# Mutational analysis of a minibinder against the P/Homo B domain of mouse neuroendocrine convertase 1

Target domain: NVPEKKECVVKDNNFEPRALKANGEVIVEIPTRACEGQENAIKSLEHVQFEATIEYSRRGDLHVTLTSAVGTSTVLLAERERDTSPNGFKNWDFMSVHTWGENPVGTWTLKITDMSGRMQNEGRIVNWKLILHGTSSQ

Starting minibinder: MSKREKLRKIYYILGNRVQEVEIGIELDDPEEQREYLKEYEKLLERALEEVRRERSEYKKDENLRKLIKKGEKILKEVRKLRRR

Predicted structure:
């Protein structure tokens, strides 16, 4: 029998937007028990989504990395020279398959950097959700 | 390749193609948009065709079904934009 696939949404209802600055980085720590003790508990991951609203002057200059509780890093978004859009990302679903099979319990880390050298860049991460897909058994 | 490893590959390929096209749809300059989407339309179409051949094996995966529908919707939107 194949275990039933489940979804656990991790969010911070009290998250205050964080400023993003040229040639800087922002680190957001995301502790989770992955819905432990609930019907939708995740013990073995499949894909992971990170849904975020990010405002930025030139979004192609951003590099975004998600690191799992066990230390597996995924580049959710690499720099894209041709993407000069000032429109940011609005409830944008980034996806990782690099943590497939891991236990998600612990602290995840989101890192956003701008290493472009464009000192006029500015913006902020407004809000986010970490969406864990997987099963309750390994 | 196991069923589970194949599923991971499907999410990787289709997810990347969808994101690439979503970014292109939001480019402000029509000529730059057209140039960007020229390549990625074909890549997304190919990814969808490959995934559709596997659809019956993974029919219980609601998230994969949603991703396929999103890809199909976005492909239609790209085709409209490129006809301009």
């Amino acid at each position: 029998n194949v275990p039933e696939k489940k979804e656990c949404v991790v969010k911070d209802n009290n998250f205050e937007p964080r400023a993003l600055k040229a040639n800087g980085e922002v680190i957001v720590e995301i502790p989770t028990r992955a819905c432990e003790g609930q019907e939708n508990a995740i013990k073995s991951l499949e894909h992971v989504q990170f849904e975020a609203t990010i405002e930025y002057s030139r979004r192609g200059d951003l590099h975004v990395t998600l690191t799992s509780a066990v230390g597996t890093s995924t580049v959710l978004l690499a720099e894209r020279e041709r993407d000069t859009s000032p429109n940011g990302f609005k409830n944008w679903d980034f996806m990782s398959v690099h943590t497939w099979g891991e236990n998600p319990v612990g602290t995840w880390t989101l890192k956003i950097t701008d290493m472009s050298g464009r000192m006029q860049n500015e913006g902020r991460i407004v809000n986010w959700k970490l969406i864990l897909h997987g099963t309750s058994s390994q | 390749m196991s069923k589970r490893e194949k599923l991971r590959k499907i999410y990787y390929i289709l997810g990347n193609r969808v994101q690439e096209v979503e970014i292109g749809i939001e480019l402000d300059d029509p000529e730059e948009q057209r140039e960007y989407l020229k390549e990625y339309e074909k890549l997304l179409e190919r990814a969808l065709e490959e995934v559709r051949r596997e659809r019956s094996e993974y029919k219980k995966d609601e998230n994969l079904r949603k991703l396929i529908k999103k890809g199909e919707k976005i492909l239609k939107e790209v085709r409209k934009l490129r006809r301009r």

The site on the convertase spans strands and loops. It offers nonpolar side chains at W92, M95, V97 and W100, and charged ones at R59, R80 and D83. The 84-residue binder initially engages it mainly through helix 1: binder R4, L7, R8 and Y11 gather around target W100, while binder E22, I23 and E26 lie against target W92. Helix 3 and the connecting loops supply further contacts. All structures and binding effects described here come from computation rather than experiment.

## 1. I23->L + E26->D

The first candidate, I23->L + E26->D in helix 1, has higher predicted affinity than the starting design. Leucine keeps the packing against target R80 and W92 and also reaches L77 and F89, plausibly because it branches farther from the backbone. The shorter aspartate preserves the salt bridge to target R59, and the backbone hydrogen bond to that arginine passes from binder position 23 to 26. Both mutations carry forward in the incumbent, the best design so far.

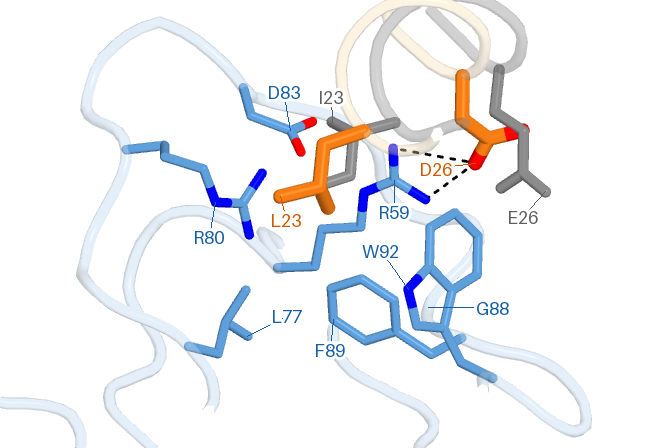
I23->L + E26->D, with old side chains in gray, new ones in orange and target residues, including R59, L77, F89 and W92, in blue. The close-ups each come from a single predicted structure, whose polar contacts are dashed; a bond that most other predictions lack is treated as absent in the text.

## 2. R4->E + N63->S

With R4->E + N63->S, in helices 1 and 3, predicted affinity is slightly higher. Position 4 gives up hydrogen bonds to target S44 and L45 and a salt bridge to E46; the glutamate instead rests against target W100 and accepts a hydrogen bond from it. Serine keeps the hydrogen bond to target H133 but no longer touches H47. The pair is retained, with the separate contributions unresolved.

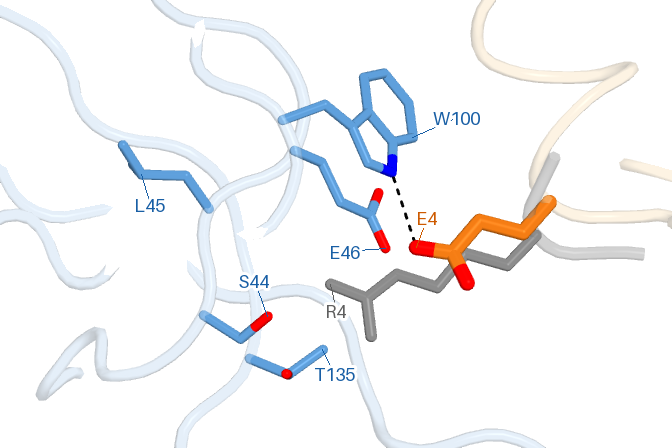
R4->E beside target S44, L45, E46 and W100.

## 3. D26->F + L27->K

Applying D26->F + L27->K, where helix 1 meets the following loop, gives far lower predicted affinity. The binder cannot be placed reliably, so its new contacts are unknown. Phenylalanine cannot replace the salt bridge to target R59, a likely cost, but losing the leucine against target D83 may matter too. The incumbent stands.

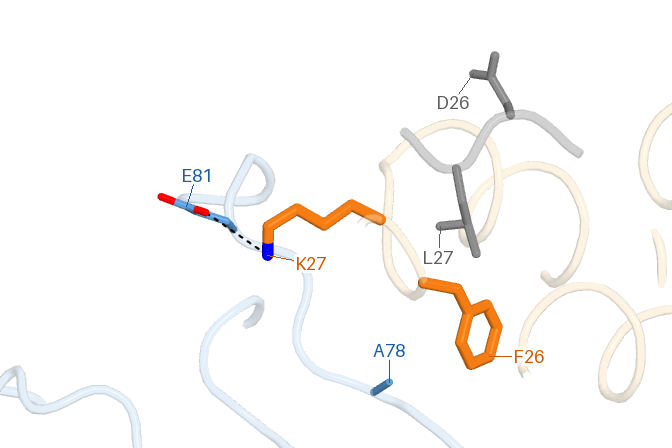
D26->F + L27->K with target A78 and E81, the old binder overlaid on the new pose.

## 4. L23->I

Predicted affinity is lower after the reversion L23->I. Isoleucine still meets target R80 and W92 and recovers the backbone hydrogen bond to R59, but loses F89. Elsewhere, the salt bridge from binder E32 to target R82 disappears. Since the two side chains are isomers, the preference appears to be one of shape. Leucine stays.

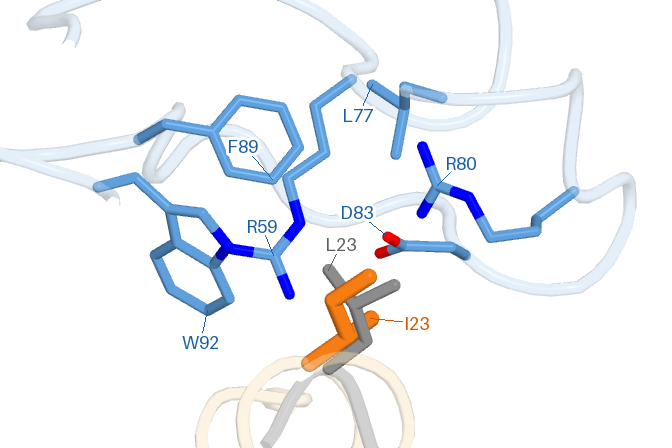
L23->I among target R59, L77, R80, F89 and W92.

## 5. Y11->D + E32->D + D61->Y

The combination Y11->D + E32->D + D61->Y lowers predicted affinity. Y11 had packed against target H47, M95 and W100 and hydrogen-bonded to K5, whereas the small aspartate engages only target V97. In helix 2, shortening E32 forfeits the salt bridge to target R82, and loop position 61 trades its salt bridge to target K5 for contact with W100. The whole binder shifts, making the loss hard to assign, and the candidate is dropped.

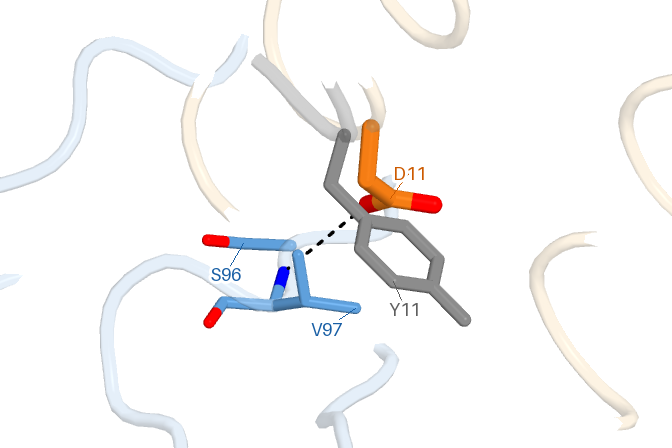
Y11->D near target S96 and V97, the old binder superimposed on the new pose.

## 6. R17->G + L27->Y + S56->E

For R17->G + L27->Y + S56->E, predicted affinity is slightly higher. Positions 17 and 56, in helices 1 and 2, make no lasting target contact before or after. Tyrosine lies against target D83 as leucine did. Its ring and hydroxyl may better suit this polar loop, although the contacts do not establish the source of the gain. All three mutations enter the incumbent.

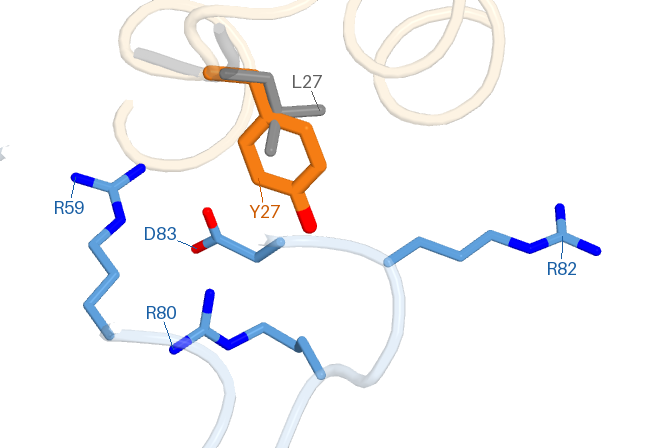
L27->Y with target R59, R80, R82 and D83.

## 7. I13->Y + Y27->K + L64->I

The candidate I13->Y + Y27->K + L64->I shows far lower predicted affinity. Lysine forms a salt bridge with target D83 and a hydrogen bond to the R82 backbone, yet binder E4 loses its hold on target W100. Positions 13 and 64 have no stable target contact, though they could affect how the binder's helices pack. A new salt bridge is thus no guarantee of a predicted gain, and the incumbent is kept.

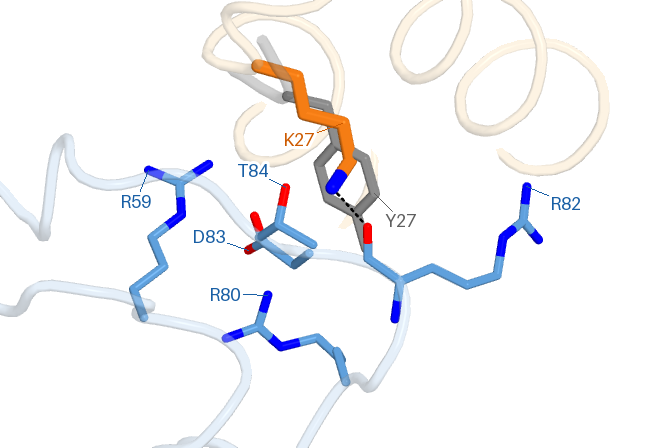
Y27->K beside target R82, D83 and T84.

## 8. L23->R + D26->F

Predicted affinity is much lower with L23->R + D26->F. Arginine hydrogen-bonds to the backbone of target L76, but loses L77 and F89 and brings a positive charge close to target R80. Phenylalanine lies against target R59 and W92 without the former salt bridge. Both mutations plausibly worsen the electrostatic fit to these arginines, and neither is retained.

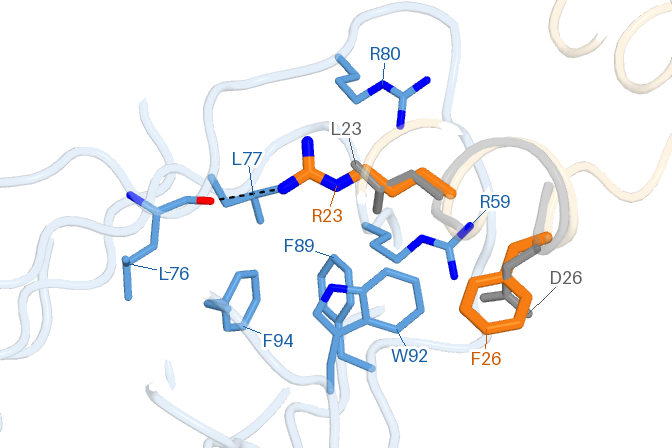
L23->R + D26->F among target R59, L76, R80 and W92.

## 9. E4->F + K70->R

Introducing E4->F + K70->R leaves predicted affinity essentially unchanged. Phenylalanine contacts target W100 and G101 but lacks the glutamate's hydrogen bond. In helix 3, arginine forms a salt bridge with target D93, which lysine only grazed, while binder E22 and S63 lose their contacts with target W92 and H133. Gains and losses may cancel, and the incumbent remains.

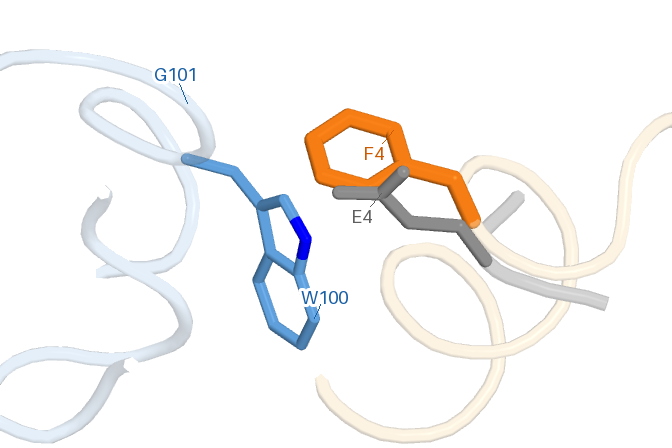
E4->F next to target W100 and G101.

## 10. Y40->A

The helix 2 mutation Y40->A yields slightly higher predicted affinity. Neither residue contacts the target consistently, so the effect is presumably indirect. Hydrogen bonds appear from binder Y11 to target K5 and from binder D26 to target S85 and N87, perhaps because the helices settle differently without the ring. This candidate becomes the incumbent.

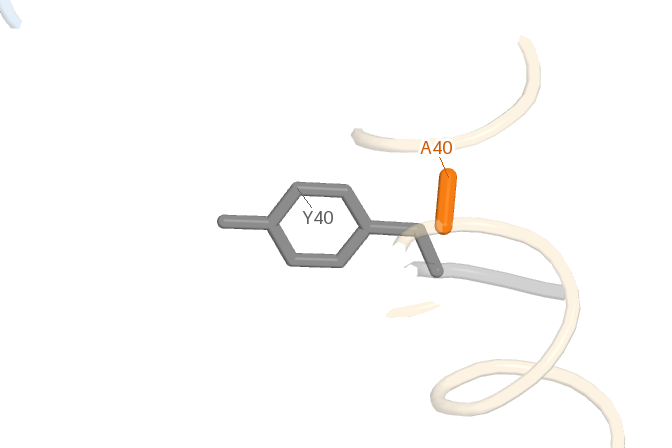
Y40->A, with no target residue near enough to be drawn.

## 11. E4->F + Y27->E

Pairing E4->F + Y27->E makes predicted affinity far lower. The binder shifts: F4 meets target P3 instead of W100, E27 leaves target D83 and only brushes R80, and binder L7 and R8 lose contacts with target W100 and V97. Because E4->F is tolerated in candidate 9, suspicion falls on placing a glutamate near the acidic target D83, though that mutation is not tested alone. The pair is discarded.

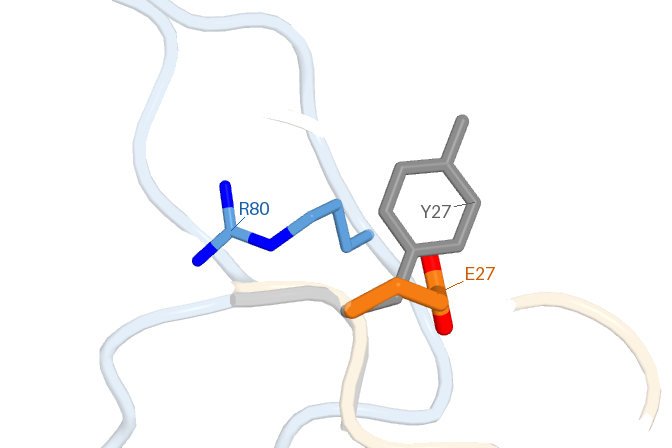
Y27->E with target R80, the old binder overlaid on the new pose.

## 12. L23->Q

On its own, L23->Q gives much lower predicted affinity. Glutamine stays against target R80 and W92 and adds a hydrogen bond to R80, but loses L77. The added bond probably fails to repay the cost of burying an amide in a partly nonpolar recess. The incumbent keeps leucine.

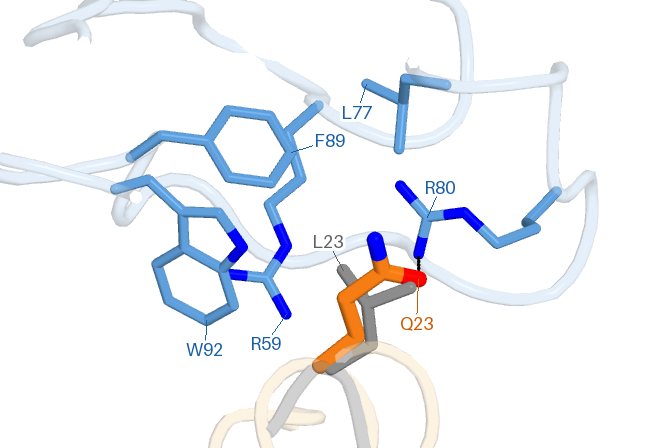
L23->Q among target R59, L77, R80, F89 and W92.

## 13. G15->Q + D28->S

Predicted affinity is about the same after G15->Q + D28->S. In helix 1, glutamine packs against target M95, which glycine scarcely reached, and hydrogen-bonds to the D93 backbone. In the loop, serine gives up the aspartate's hydrogen bond to target T84 and its packing against P86. One change may offset the other, and neither is carried forward.

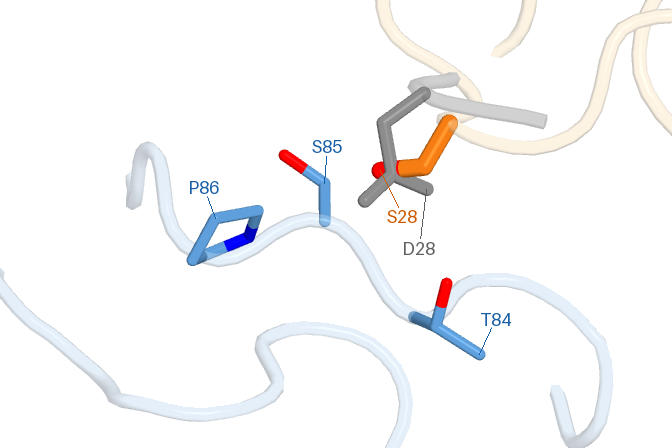
D28->S alongside target T84, S85 and P86.

## 14. L23->W

With L23->W, predicted affinity is lower. Tryptophan touches target L77, R80, F89 and W92 and hydrogen-bonds to D83. However, binder Q19 loses its hydrogen bond to target L76, and binder D26 loses those to target S85 and N87. The bulky ring seems to fit at its neighbours' expense, and the incumbent stands.

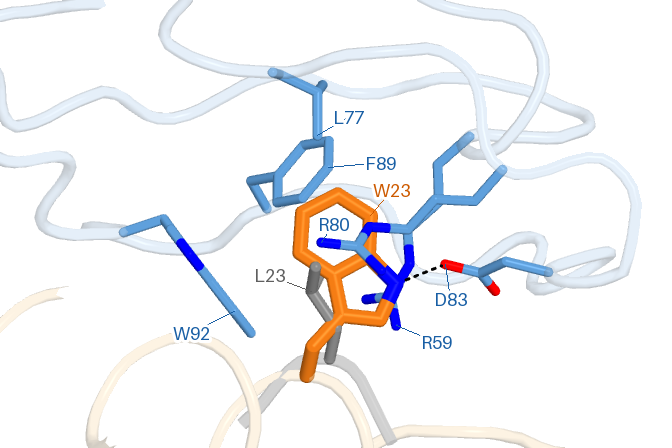
L23->W among target L77, R80, D83, F89 and W92.

## The resulting design and the target's preferences

The best design is candidate 10, which carries R4->E + R17->G + I23->L + E26->D + L27->Y + Y40->A + S56->E + N63->S. Its predicted affinity is far higher than that of the starting design, and its interface is modelled with confidence.

Final minibinder: MSKEEKLRKIYYILGNGVQEVELGIDYDDPEEQREYLKEAEKLLERALEEVRREREEYKKDESLRKLIKKGEKILKEVRKLRRR

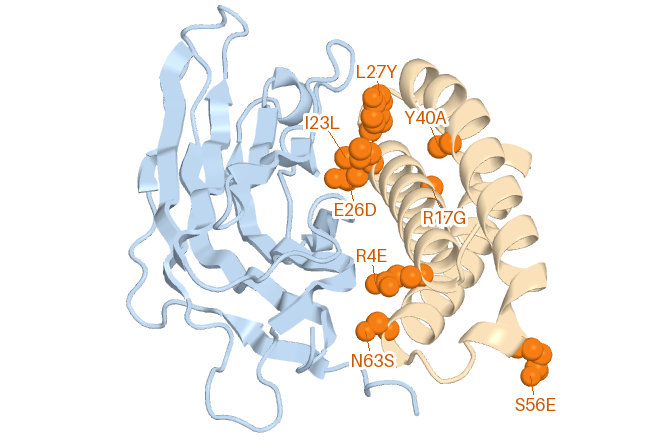
The final complex, with the target in pale blue, the binder in pale orange and side chains that differ from the start as orange spheres.

The predictions favor a helix that spans target W100 and W92. At one end, binder E4, L7, R8, Y11 and Y12 cover the patch around target M95, V97 and W100 with aliphatic and aromatic surfaces, supported by hydrogen bonds. At the other, the best-isolated preference is for leucine at binder position 23, against target L77, R80 and W92. Isoleucine and tryptophan fare worse there, and glutamine far worse.

The remaining interface preferences rest on combined mutations and are less certain. They favor acids at binder positions 26 and 32, paired with target R59 and R82, and an uncharged residue such as tyrosine at 27, against target D83. They argue against phenylalanine at 26, a charge at 23 or 27, and replacing the ring at 11 with a small acid.